Fitting a small binder to a mixed surface on phosphopantetheine adenylyltransferase

This site poses a problem of mixed chemistry. Greasy side chains lie among serines, asparagines, charged groups and exposed backbone, so a binder must cover the nonpolar patches while replacing the hydrogen bonds that polar groups lose when water leaves. The target is phosphopantetheine adenylyltransferase from an unclassified Candidatus Epulonipiscium, possibly just one domain of it. The structures here are computed, and every effect on binding is a prediction drawn from them rather than a measurement.

Target sequence: MKIAIYPGSFDPITIGHIDIIKRASKKVDKLIVALLYNTEKSKGFFSISQRLSMLNLATNELDNVIVTSSNGLLVDLMKTVGTNIIIKGVRNIKDFEYEKDMALINNNLDTNIETFFLFASPKYSFISSTFVRELLYFNKDIDNYVPSEIVSFIKKAR

Starting binder sequence: DEDEDEDEEVLEALLRKARRQIKFAADNPPLLILAVGQFVANIASRNRKVSEKLIKGLVEDIKKDFPGLSKENFEEIIKKIKKKFNDFRQ

Computed backbone of the complex, before any changes:
């Protein structure tokens, strides 16, 4: 059984994230989408509960996707779920440089851990949670940048 | 008043997702515990009666969908979930 984990802060999940989730879910038996957060007071734009709601709504039709959250180390979560496979999305060179370093660190912590990179589809390469949060700050439309399933959730949460 | 139709629609969607995750995690108890735990965290800010009803429904589904779990393991999992729900809400 092949299990992979896709970690992130998802504040909020974007159409770029769901593209990666859909593509990765087709390559494994189970995909764990893991919301990682700090145990200190939440610093995010959306609460952990709100982010979990959006992740679950966005992945509702994906049978082999499990959403979870953790405030602990990624490697410990991986041992718990029984996987050595990390999935990450890469939009640009800055993403790659950062994620390569993180992959080397994780592999050094446990040599069985491998990180697989999926390149963002070109049409989503400019879309980030930061971009969506900026649009929300300026009261701009976000419908084209987030999964359609969460649009009304976001509009009510404001 | 407080329970608008849209809030109920979101809760129903979250419950459907939770049931799917439980069924999909049936062969991996650690994943099952994580899947149910995130659902508890997801609804913790909701009305207590609504949240308790949703958890009761999940307990019923787990009993029905996982007949191979020992009674002791099942009860321990459910007890941990209920305790975490109560602790989270305070």
């Amino acid at each position: 059984m092949k299990i992979a984990i896709y970690p992130g802060s998802f504040d909020p999940i974007t159409i770029g994230h769901i593209d990666i989730i859909k593509r990765a879910s087709k390559k494994v038996d189970k995909l764990i989408v893991a919301l990682l957060y700090n145990t200190e007071k939440s610093k995010g734009f959306f609460s952990i509960s709100q982010r979990l709601s959006m992740l679950n709504l966005a992945t509702n039709e994906l049978d082999n996707v499990i959403v979870t959250s953790s405030n602990g180390l990624l490697v410990d979560l991986m041992k718990t779920v029984g996987t050595n496979i990390i999935i990450k999305g890469v939009r640009n060179i800055k993403d790659f440089e950062y994620e390569k370093d993180m992959a080397l660190i994780n592999n050094n912590l446990d040599t069985n851990i491998e990180t697989f990179f999926l390149f963002a589809s070109p049409k989503y390469s400019f879309i980030s949670s930061t971009f969506v949060r900026e649009l929300l700050y300026f009261n701009k439309d976000i419908d084209n940048y987030v999964p359609s399933e969460i649009v009304s959730f976001i509009k009510k949460a404001r | 008043d407080e329970d608008e139709d849209e809030d109920e629609e979101v809760l129903e969607a979250l419950l459907r997702k939770a049931r799917r995750q439980i069924k999909f995690a049936a062969d991996n108890p650690p994943l099952l515990i994580l899947a149910v735990g995130q659902f508890v965290a997801n609804i913790a800010s909701r009305n207590r009666k609504v949240s308790e009803k949703l958890i009761k429904g999940l307990v019923e589904d787990i009993k029905k969908d996982f007949p191979g779990l020992s009674k002791e393991n099942f009860e321990e999992i459910i007890k941990k979930i209920k305790k975490k729900f109560n602790d989270f809400r305070q």

The binder has 90 residues and meets the target mainly through its first two helices. Every substitution is made in the binder, and each candidate is built on and compared with the best design so far, the current lead.

How would V to T at position 10 and N to S at position 42 change engagement? V10, in the first helix, rests on the target's F153, while N42, in the second, lies against L52 and hydrogen bonds to S49 and S53. Predicted engagement is about unchanged, and the starting design remains the lead. T10 keeps the F153 contact, whereas S42 only grazes S49 and S53, which suggests that the asparagine's bonds are dispensable.

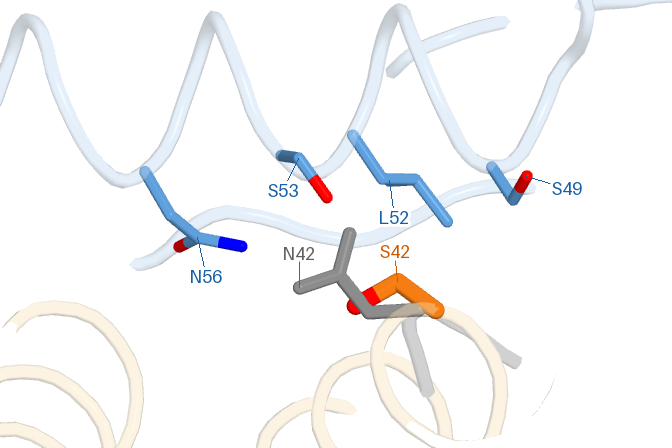
N to S at position 42 near the target's S49, L52, S53 and N56, with the old side chain gray, the new one orange and target residues blue. In every panel, a dashed line is a polar contact in that particular model; only those that persist from model to model count as bonds in the text.

L14, in the first helix, touches the target's S53, and L31, in the second, sits on I32, I66 and V81. Does L to R at position 14 with L to I at position 31 give better affinity? No, predicted affinity is poorer, and the model cannot place the binder with confidence. Added charge or altered branching could spoil the fit, but the two cannot be separated.

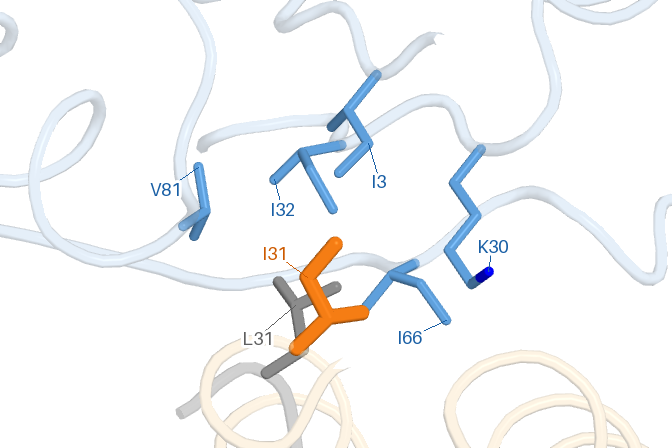
L to I at position 31, with the target's I32, I66 and V81.

Does binding drop with L to Y at position 14 and F to W at position 24? L14 meets the target's S53, and F24, late in the first helix, leans on K30 and N64. Yes, predicted binding drops, with no reliable pose. Both replacements are larger, so crowding is a possible cause.

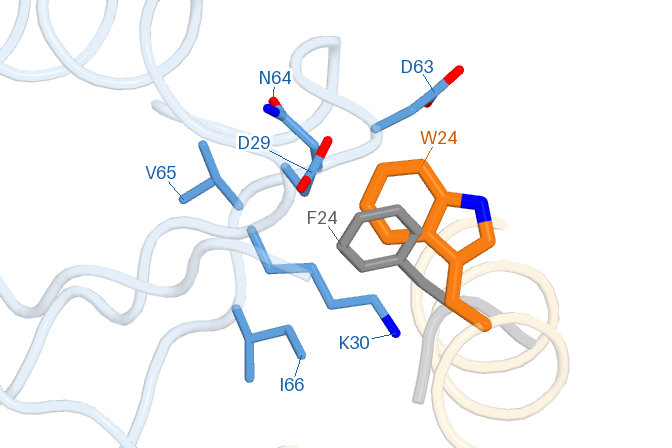
F to W at position 24, with the target's K30, N64 and I66.

In the first helix, K17 hydrogen bonds to the target's T59 and the backbone of V65, while R20 bonds to the backbone of N60 and pairs with D63. Would K to L at position 17 and R to S at position 20 give a firmer hold? No, the predicted hold is weaker and the placement uncertain. Leucine cannot donate side-chain hydrogen bonds and serine is short and uncharged, so lost polar contacts may be responsible.

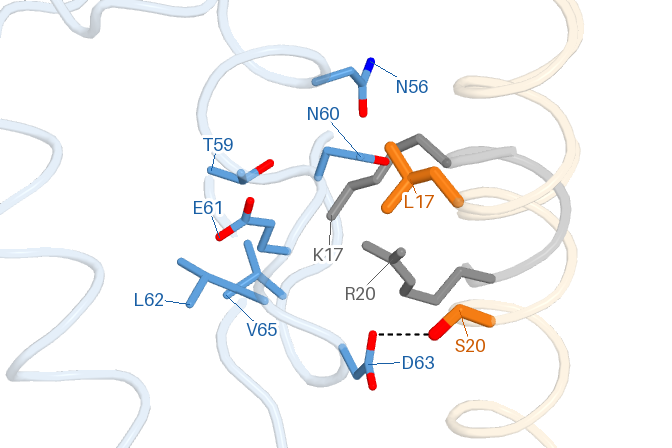
K to L at position 17 and R to S at position 20, with the target's T59, N60, D63 and V65.

Q21, in the first helix, lies on the target's I66 and bonds to the backbone of V67, while A41, in the second, only brushes S49 and L52. Does Q to R at position 21 with A to G at position 41 raise binding? It doesn't; predicted binding falls, and no convincing complex emerges. Arginine may be too long here, or glycine may loosen the helix.

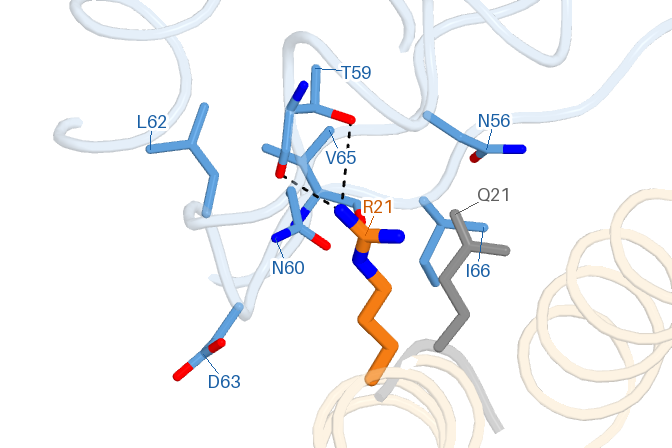
Q to R at position 21, with the target's N56, V65 and I66.

What would E to Q at position 6 and A to Y at position 35 do to engagement? E6, early in the first helix, touches the target's K156, and A35, in the second, just reaches I66. They weaken predicted engagement and leave the pose in doubt. Losing a negative charge near lysine could hurt, as could wedging a ring into alanine's space.

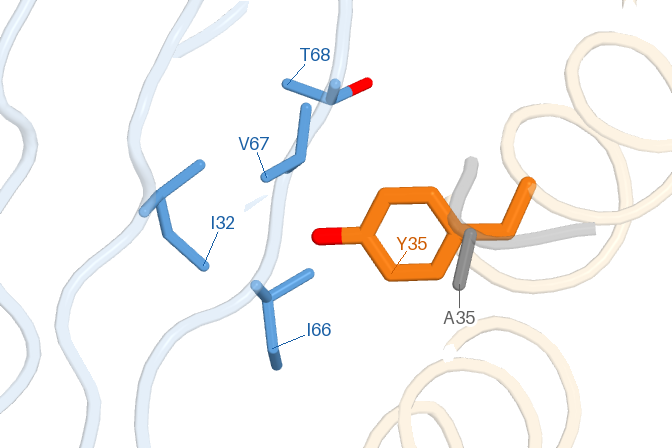
A to Y at position 35, with the target's I32, I66 and T68.

Is affinity better with K to L at position 17 and A to K at position 25? K17 bonds to the target's T59 and V65, while A25, on the same helix, skims K30 and I66. No, predicted affinity is poorer, without a trustworthy pose. Both candidates carrying L17 fare badly, which hints that a donor belongs here, though each has another substitution.

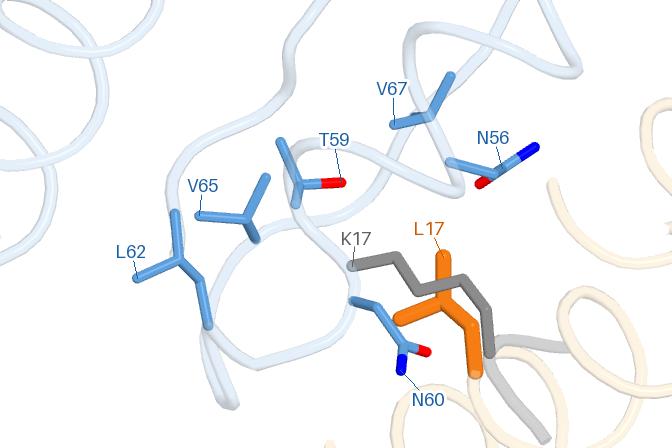
K to L at position 17, laid onto the earlier design's pose, with the target's N56, T59 and V65.

L14 rests against the target's S53, and D27, in the loop after the first helix, forms a salt bridge with K30. Does binding fall with L to R at position 14 and D to Y at position 27? Yes, it is predicted to fall, and the binder finds no dependable position. Tyrosine cannot keep the salt bridge, and arginine may suit this partly nonpolar spot poorly.

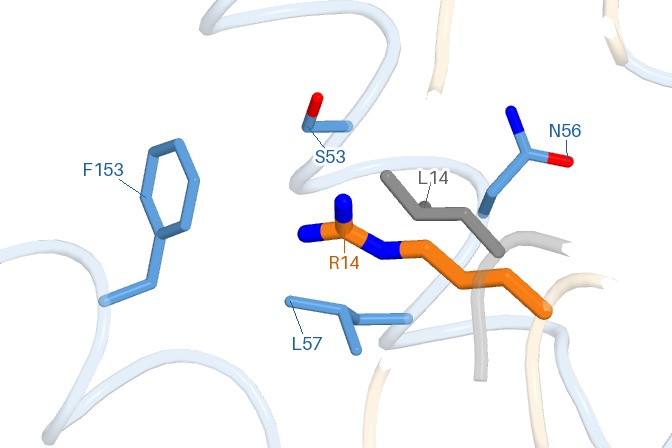
L to R at position 14, with the target's S53, L57 and F153.

Would the binder hold more firmly with K to R at position 17 and L to A at position 31? K17 bonds to the target's T59 and V65, and L31 covers I32, I66 and V81. No, less firmly by prediction, and the docking is uncertain. Arginine preserves the charge while alanine removes most of a greasy side chain, making position 31 the likelier culprit.

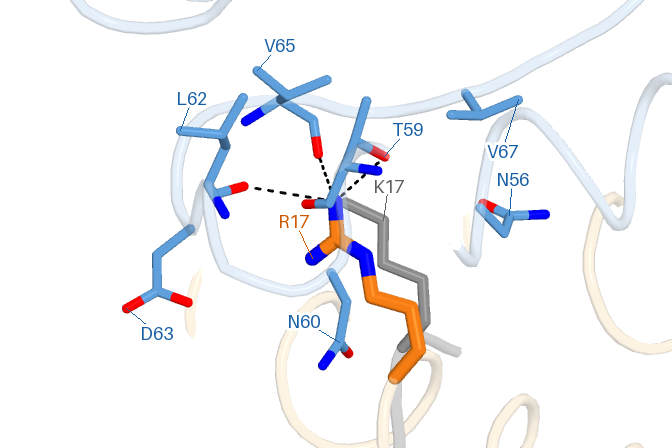
K to R at position 17, with the target's N56, T59 and V65.

A41 makes only glancing contact with the target's S49 and L52. Does A to Q at position 41 raise binding? It does, by a large predicted margin, and this candidate becomes the lead. Q41 hydrogen bonds to the target's Y37 and S69 and lies against L52. Glutamine apparently spans a gap that alanine leaves open, delivering its amide to the hydroxyl-bearing residues beyond.

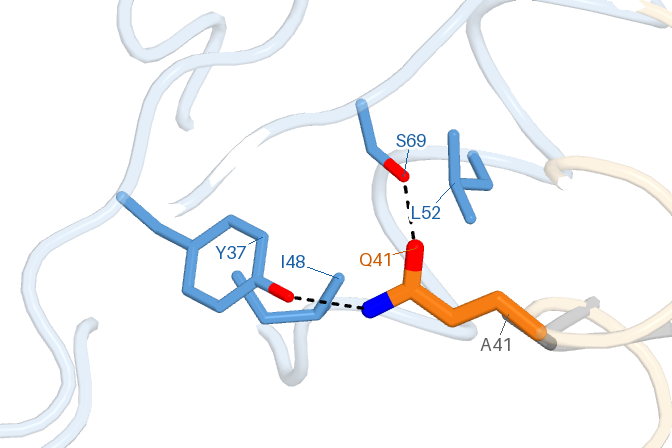
A to Q at position 41, with the target's Y37, I48, L52 and S69.

In the current lead, F24 lies across the target's K30, D63, N64 and I66. How would F to I at position 24 change engagement? It strengthens predicted engagement, and I24 joins Q41 in the lead. Isoleucine touches the same residues, so its own contacts do not explain the gain. The smaller side chain may let the binder settle, since its N28 now bonds to the backbone of the target's V81.

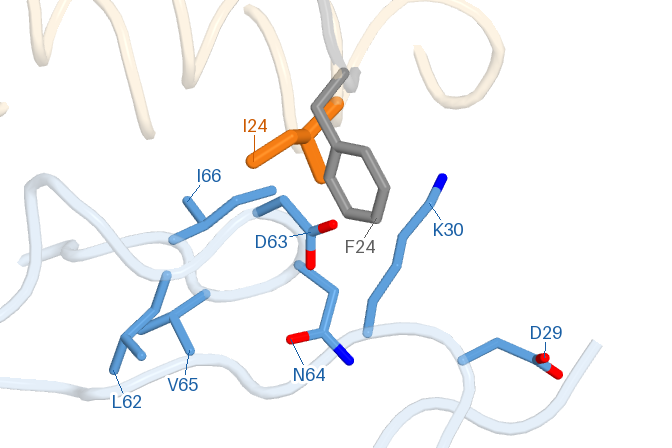
F to I at position 24, with the target's K30, D63, N64 and I66.

K17 bonds to the target's T59 and V65, while S45, in the loop after the second helix, scarcely reaches S49. Does K to R at position 17 with S to P at position 45 improve affinity? Yes, predicted affinity is better, and both are carried forward. R17 keeps those bonds and adds the backbone of N56, and P45 settles against S49, although the N28 bond disappears. Arginine's broader donor group and proline's rigid ring could each contribute.

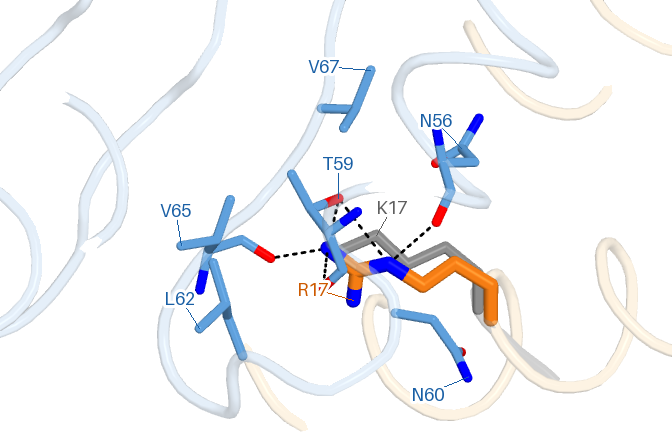
K to R at position 17, with the target's N56, T59, N60 and V65.

Does binding drop with L to A at position 31 alone, where leucine covers the target's I32, I66 and V81? Yes, predicted binding drops sharply, and the lead keeps L31. Alanine retains only a faint touch on I66, and the binder's Q41 loses its bond to Y37. Leucine therefore seems to be a hydrophobic anchor, whose loss may also explain the earlier result with R17 and A31.

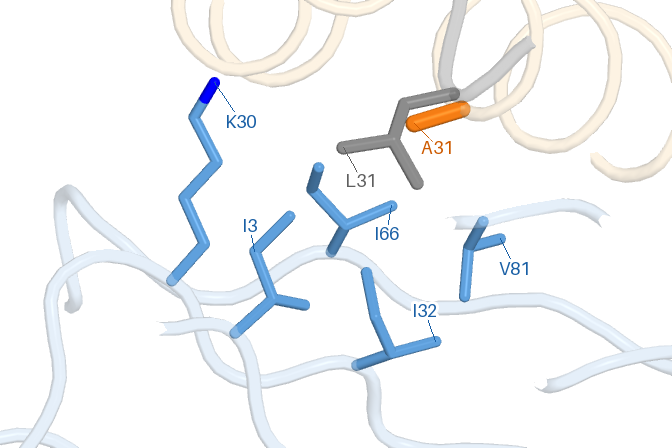
L to A at position 31, with the target's I32, I66 and V81.

N42 rests on the target's L52 and bonds to S53 and, through its own backbone, to S49. Would N to Q at position 42 give a firmer hold? No, the predicted hold is far weaker, so the lead stands. Q42 gains a bond to N56 but loses the one to S49, and the binder's Q21 lets go of N56. The extra length probably disturbs the surrounding contacts.

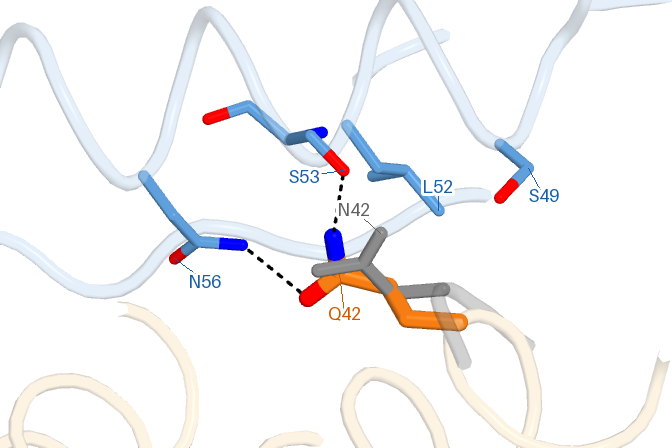
N to Q at position 42, with the target's S49, L52, S53 and N56.

Does Q to M at position 41 with N to E at position 42 raise binding? Q41 bonds to the target's Y37 and S69, and N42 to S49 and S53. It doesn't; predicted binding is much lower, and neither is kept. M41, lacking the amide, makes no lasting contact, while E42 reaches N56 and gives up S49, much as glutamine does. Either could account for the loss.

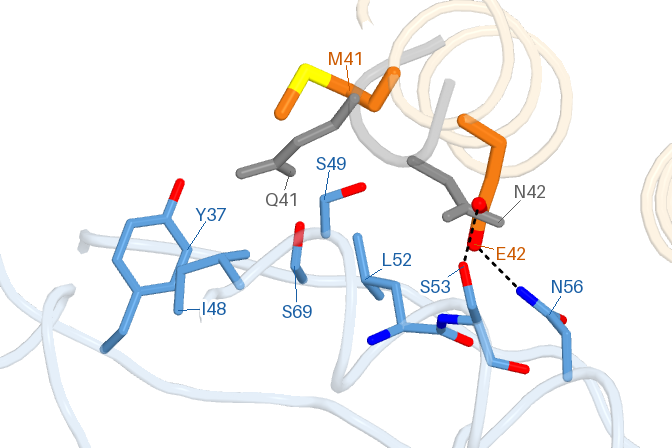
Q to M at position 41 and N to E at position 42, with the target's Y37, S53, N56 and S69.

N42 bonds to the target's S49 and S53, and R46, in the following loop, also bonds to S53. How would N to S at position 42 and R to F at position 46 change engagement? They strengthen predicted engagement, and both enter the lead. S42 simply rests on L52 and F46 has no stable partner, so local contacts offer little explanation. Elsewhere, the binder's D3 and D7 engage the target's K156 and N28 regains V81, perhaps through a small shift in seating.

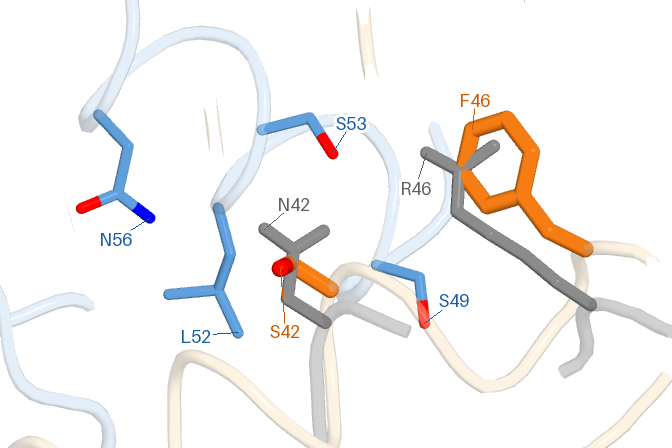
N to S at position 42 and R to F at position 46, with the target's S49, L52, S53 and N56.

This candidate is the best overall, carrying R17, I24, Q41, S42, P45 and F46. Its interface is modelled with confidence, and it is predicted to bind far better than the starting design.

Final binder sequence: DEDEDEDEEVLEALLRRARRQIKIAADNPPLLILAVGQFVQSIAPFNRKVSEKLIKGLVEDIKKDFPGLSKENFEEIIKKIKKKFNDFRQ

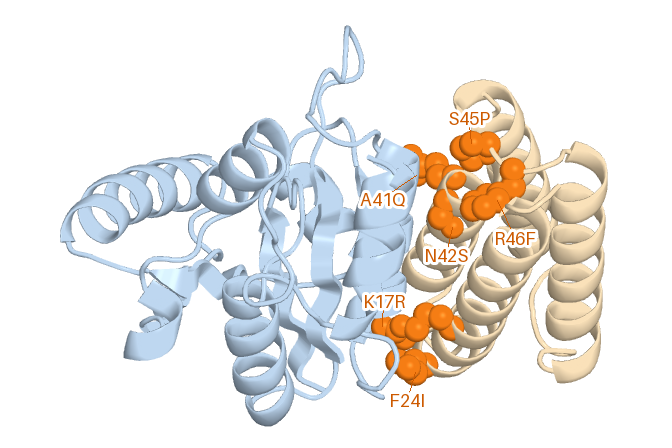
The final complex, with the target pale blue, the binder pale orange and side chains that differ from the start as orange spheres.

The predictions favor a binder that pairs a hydrophobic anchor with polar side chains of the proper reach. The clearest cases are leucine at position 31, covering the target's I32, I66 and V81, and glutamine at 41, reaching Y37 and S69. Position 24 prefers isoleucine to phenylalanine, and position 42 suits a short residue such as serine or asparagine.

On evidence from paired substitutions, the predictions also favor a long, positive donor at binder position 17 for the backbone around the target's T59, along with leucine at 14 and glutamine at 21. The final model places acidic binder residues opposite the target's K30 and K156. Avoid shrinking position 31 or lengthening position 42, and be wary of bulky replacements at 14 or of stripping the hydrogen-bonding groups from 17 and 41.